The target was the bacterial molybdopterin synthase sulfur carrier subunit.

Target sequence: MPVVWIPSLMRALTDNRDQICVDGETLREVVQNLEAKHPGIRGRVIEDDRIKPGLAVSINGEVTNDGLRARVTANDEIHFVAAISGGSHRRA

Starting nanobody, numbered sequentially along the chain: EVQLVESGGGVVQPGRSLRLSCAASGFTFSRFVMHWVRQAPGKGLEWIGNIFPHSISHYNPSLKSLVTISRDDSTNTLYLQMNSLRAEDTAIYYCARMKHYHSGSGYWGKGTLVTVSS

Co-folded model of the target and the binder:
């Protein structure tokens, strides 16, 4: 199963877990399956049927422009990160 | 061919600052999360932090007050700023482009040695 790394700002929705394994063959399916397990996640990731403008997503260390159509395989690691201006230290 | 070349290491006195560079080539640098990792003599690898495109960074909590990671996507260069250096910061410092975060799989530079000595 793909592994989703949950950023600290979203962990209230995942019982403070930083890693969630969920199935899906696209990023959309992964987010749908996350939502089924942890209600509220979809609203933190998707806006107007697209990845929220303030959110960065990487798959295996690559940030792509494929959005929710990005292909996902069973060995993939997915990270969601709140994008902000500047290179400040924001997380522990 | 993916290449990562660290530079800026050397001997430095305790309390001083040092900036390391990592020159990247062979891939679209601006699309990748980059990492810094270090290995002190006789110890395992210690993750320092990472930086996403658009300069969002995450740090090892034990190091967060001492280091700053930055990137320049126009020159394909990753930076590590280290402040208030101490003897325990003596290590080989590596930049990496990781596929799997927890396994460390991916591409690594050869490292640059930093020796903090009075």
């Amino acid at each position: 199963m793909p592994v989703v790394w949950i950023p600290s700002l979203m962990r209230a929705l995942t019982d403070n877990r930083d890693q969630i394994c969920v199935d899906g063959e696209t990023l959309r399916e992964v987010v749908q399956n996350l939502e089924a397990k942890h209600p509220g996640i979809r609203g933190r990731v998707i806006e107007d049927d697209r990845i929220k403008p303030g959110l960065a997503v990487s798959i295996n260390g690559e940030v792509t422009n494929d959005g929710l159509r990005a292909r996902v395989t069973a060995n993939d690691e997915i990270h969601f990160v709140a994008a902000i201006s500047g290179g400040s230290h924001r997380r522990a | 061919e993916v290449q990562l070349v660290e530079s800026g290491g050397g001997v430095v006195q305790p309390g001083r600052s040092l900036r390391l560079s990592c020159a990247a080539s062979g891939f679209t640098f601006s699309r990748f999360v980059m990492h810094w990792v270090r290995q002190a003599p006789g110890k395992g690898l210690e993750w320092i932090g990472n930086i996403f495109p658009h300069s969002i960074s995450h740090y090892n909590p034990s190091l967060k007050s001492l280091v700053t990671i930055s990137r320049d996507d126009s020159t394909n260069t990753l930076y590590l700023q280290m402040n208030s250096l101490r003897a325990e910061d003596t290590a080989i410092y590596y930049c990496a482009r990781m596929k799997h975060y927890h396994s460390g799989s991916g591409y690594w530079g050869k490292g640059t040695l930093v020796t903090v000595s009075s």

All structures and effects on binding were computed, and none was measured experimentally.

In trial 1, H54F probably made no difference to predicted binding. Neither histidine nor phenylalanine at this CDR2 position kept steady contact with the target. The pose shifted and binder H58 came away from target R91, at no evident net cost. The starting design remained the incumbent.

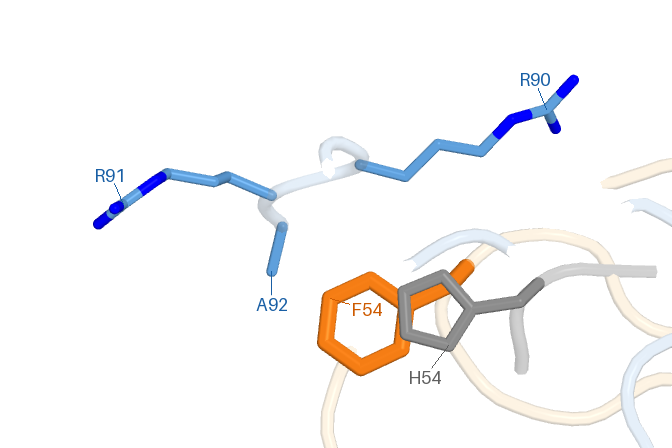
H54F, with the old side chain in gray, the new one in orange and target R90, R91 and A92 in blue. These views use one predicted model apiece and draw its polar contacts as dashes; the text follows the consensus of the predictions, so the two can differ.

The H102D variant of trial 2 was dropped, as it was predicted to bind worse. In CDR3, H102 had rested against target W5, whereas the variant could not be placed reliably. A short, negatively charged side chain may have been a poor partner for that part of the surface.

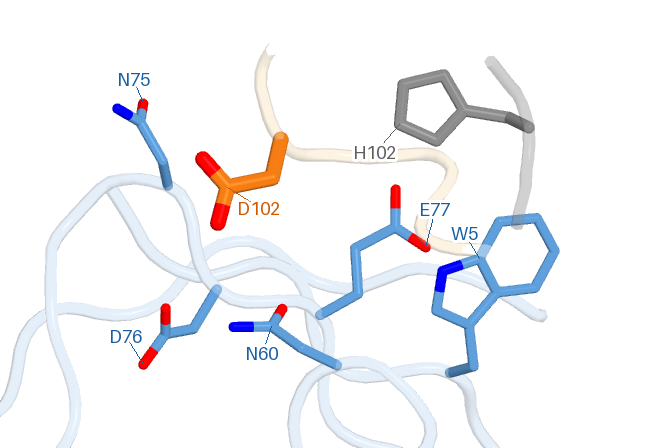
H102D laid onto the earlier pose, with target W5, D76 and E77.

The F32Y mutant of trial 3 looked like a step backward in the model. Binder F32, in CDR1, had packed against target G61 and E62. No dependable pose emerged with tyrosine, perhaps because its extra hydroxyl was hard to accommodate there.

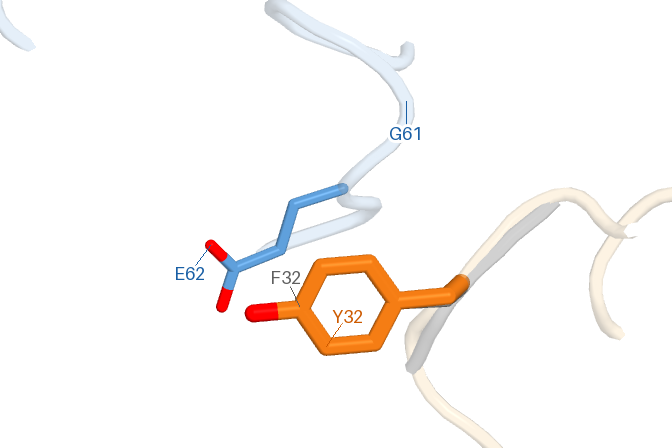
F32Y laid onto the earlier pose, with target G61 and E62.

With R31L and H58I applied in trial 4, binding was expected to go down. Binder R31 in CDR1 had formed a salt bridge with target E62 and a backbone hydrogen bond with V63. Binder H58 in CDR2 had touched target V81 and R91, hydrogen bonding to the latter. Aliphatic side chains could offer neither charge nor hydrogen bonds, but the pose was uncertain and neither replacement could be blamed alone.

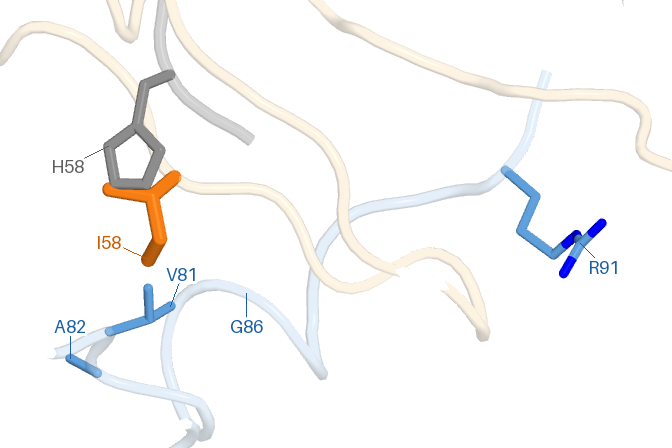
H58I with target V81, A82, G86 and R91.

Predicted affinity after F52L, in trial 5, stood below that of the incumbent. The ring of F52 in CDR2 had lain against target V63 and V81. Leucine gave no convincing pose, suggesting that a smaller, nonaromatic side chain covered these valines less well.

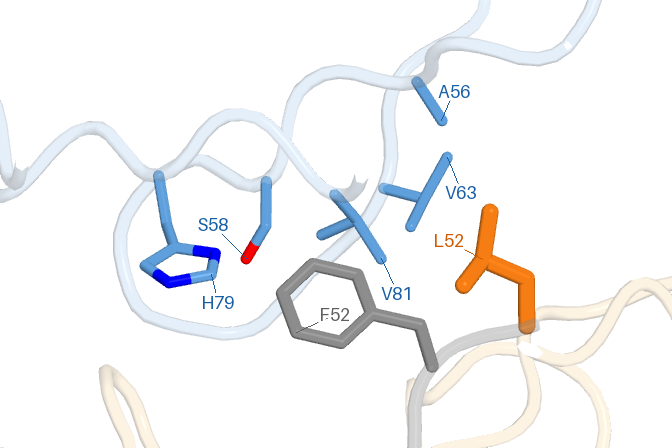
F52L with target A56, S58, V63, H79 and V81.

In trial 6, H54F with Y101Q improved predicted binding, and both were carried forward. The backbone of Y101 in CDR3 had hydrogen bonded to target E77, while neither new residue held a lasting contact. In the shifted pose, binder K99 gained a hydrogen bond to the backbone of target N75, and binder H58 left target R91. Since H54F alone had been neutral, Y101Q seemed to matter, alone or in combination, possibly by letting the loop resettle.

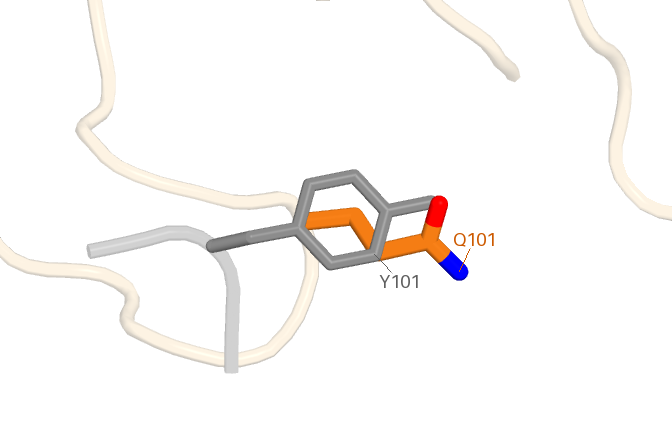
Y101Q, with the old binder laid onto the new pose.

The variant with F32V and P53D, trial 7, was discarded, with far worse predicted binding. Binder F32 had covered target G61 and E62, and P53 in CDR2 had met target V63. The variant had no trustworthy pose. Losing the ring, putting a charge beside a valine, or both could have been responsible.

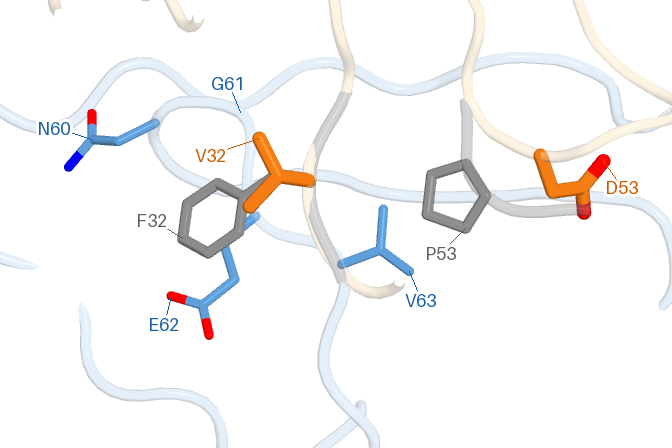
F32V and P53D laid onto the earlier pose, with target G61, E62 and V63.

The R31Y mutant of trial 8 looked like a large step backward in modelled binding. Tyrosine could not reproduce the salt bridge from binder R31 to target E62, a plausible reason why the complex found no settled arrangement.

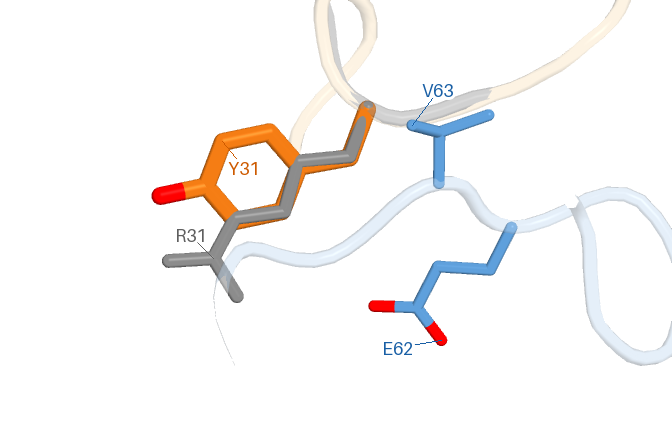
R31Y laid onto the earlier pose, with target E62 and V63.

With H58N and K99T applied in trial 9, computed binding stayed flat, and the incumbent was retained. Binder H58 had packed against target V81, which asparagine only grazed. K99 in CDR3 had lain along target N60 and E77 and bonded to N75, whereas threonine merely brushed N60, G61 and E77. Binder H100 moved from target W5 and H79 to E77. These thinner contacts did not explain the unchanged outcome.

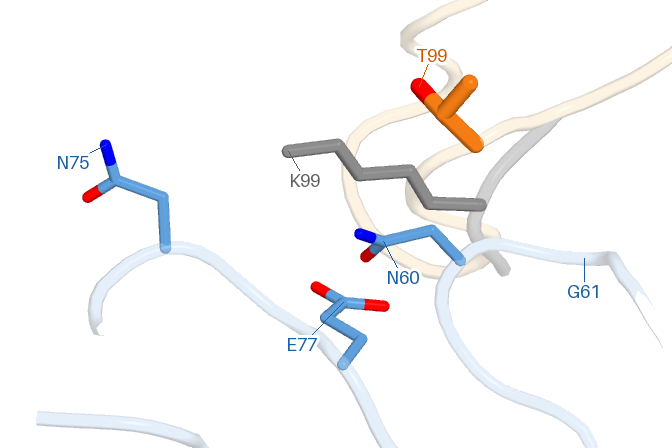
K99T with target N60, G61, N75 and E77.

Predicted affinity after R31F, in trial 10, stood far below that of the incumbent. Phenylalanine removed the charge that had paired with target E62, and no reliable pose remained. Together with the tyrosine result, this pointed to a need for positive charge that an aromatic ring could not meet.

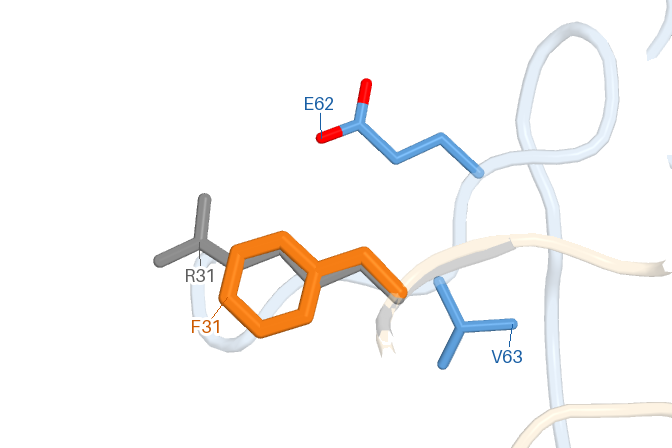
R31F laid onto the earlier pose, with target E62 and V63.

In trial 11, V33Y severely impaired predicted binding. V33 in CDR1 had sat against target G61, with a hydrogen bond joining their backbones. The variant could not be positioned with confidence, and so close an approach probably left no room for tyrosine.

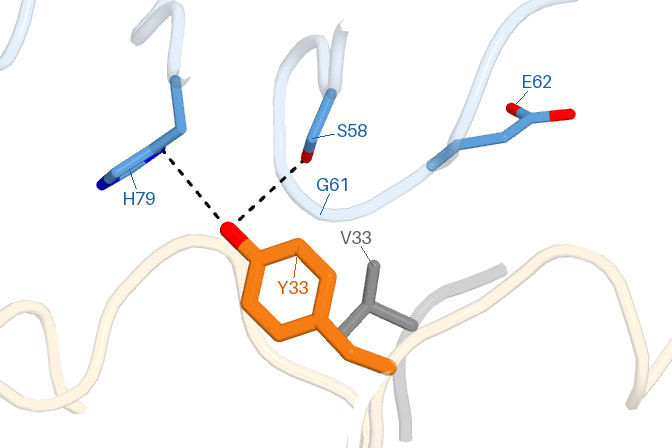
V33Y with target S58, G61, E62 and H79.

The F52W variant of trial 12 was a keeper, predicted to bind far better, and became the incumbent. Where phenylalanine had reached target V63 and V81, tryptophan also reached A56, V57, S58 and H79. Its broader ring system apparently buried more of the face formed by these strand residues, consistent with the earlier loss from leucine.

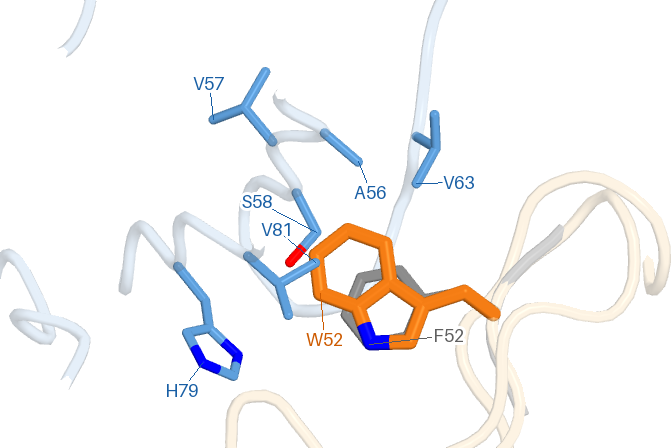
F52W with target A56, V57, S58, V63, H79 and V81.

The V33T mutant of trial 13 looked like a major setback in the model. Threonine kept the backbone hydrogen bond to target G61 but lost valine's packing there. The pose shifted, and binder R31 gained a hydrogen bond to the backbone of target V63. As threonine and valine are similar in size, the likely cost was a hydroxyl where a methyl had been.

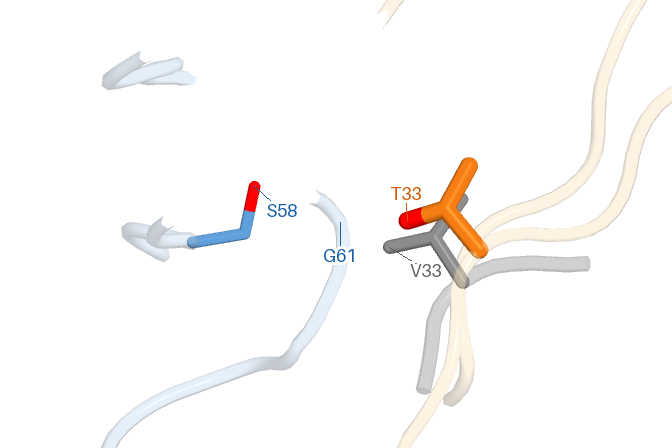
V33T with target S58 and G61.

With S57H and H100W applied in trial 14, predicted binding went down. Position 57 in CDR2 traded a faint contact with target S85 for one with S88. In CDR3, H100 had touched target W5 and H79, but tryptophan kept only H79. Binder I56 gained target V81, while binder F32 lost target G61. The effects of the two replacements could not be separated.

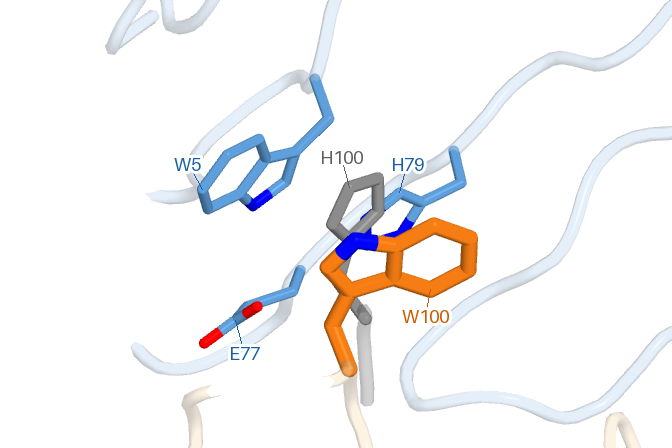
H100W with target W5, E77 and H79.

Computed affinity after S103M, in trial 15, stood level with that of the incumbent, so serine stayed. S103 in CDR3 had hydrogen bonded to target E77, and methionine found no regular partner. The pose shifted and binder H100 came against target E77, which may have offset the loss.

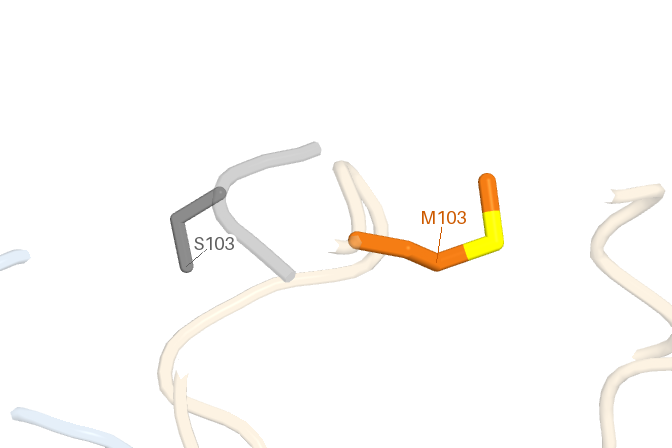
S103M, with the old binder laid onto the new pose.

In trial 16, H102R improved predicted binding and was carried forward. Arginine preserved histidine's packing against target W5 and added a salt bridge to D18, in a target loop. Its length and positive charge seemed to serve both neighbors, and the aspartate tried earlier had offered neither property.

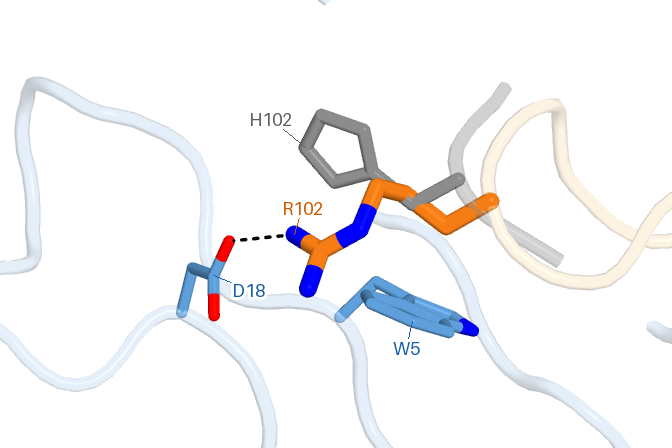
H102R with target W5 and D18.

The W52P variant of trial 17 was dropped, as it was expected to bind far worse. Of the target surface beneath tryptophan, proline retained only V81. The pose shifted, and binder F54, S55 and I56 made new contacts around target A82 and I84. Meanwhile, binder I56, H58 and K99 lost their respective interactions with target A83, V81 and N75. The new contacts apparently could not make up for the large ring.

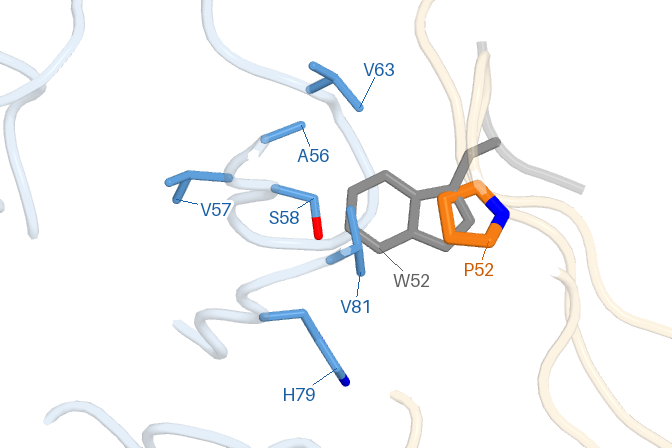
W52P with target A56, V57, S58, V63, H79 and V81.

The best design overall came from trial 16 and carried F52W, H54F, Y101Q and H102R. Its interface was modelled with confidence, and it was predicted to bind far better than the start.

Final sequence: EVQLVESGGGVVQPGRSLRLSCAASGFTFSRFVMHWVRQAPGKGLEWIGNIWPFSISHYNPSLKSLVTISRDDSTNTLYLQMNSLRAEDTAIYYCARMKHQRSGSGYWGKGTLVTVSS

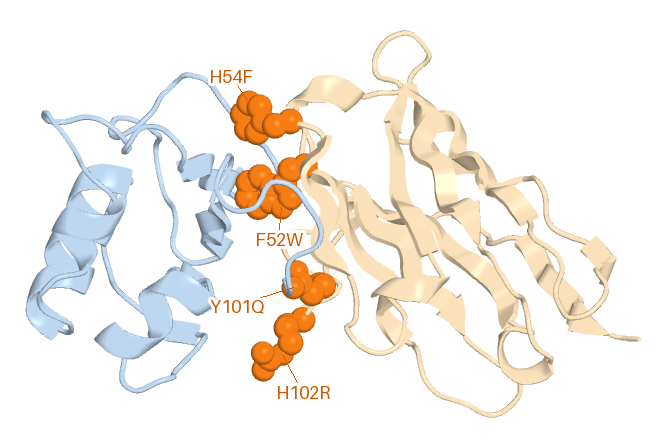
The final complex, with the target in pale blue, the binder in pale orange and side chains that differ from the start as orange spheres.

The predictions favored a broad aromatic side chain at binder position 52, best of all tryptophan, spread over the target strands around V63 and V81. They also favored arginine at binder positions 31 and 102, the first pairing with target E62 and the second with target D18 while resting on W5. Against target G61, they preferred phenylalanine at binder position 32 and a small, nonpolar valine at 33.

Binder P53, I56, Y59 and H100 supplied further packing, though none was varied alone. Positions 54, 58, 99 and 103 tolerated the replacements tried, and glutamine at 101 appeared to help indirectly, in the presence of F54. The binder changes to avoid, according to the predictions, were a smaller side chain at 52, an uncharged one at 31, an acid at 102, an added hydroxyl at 32, and extra bulk or polarity at 33.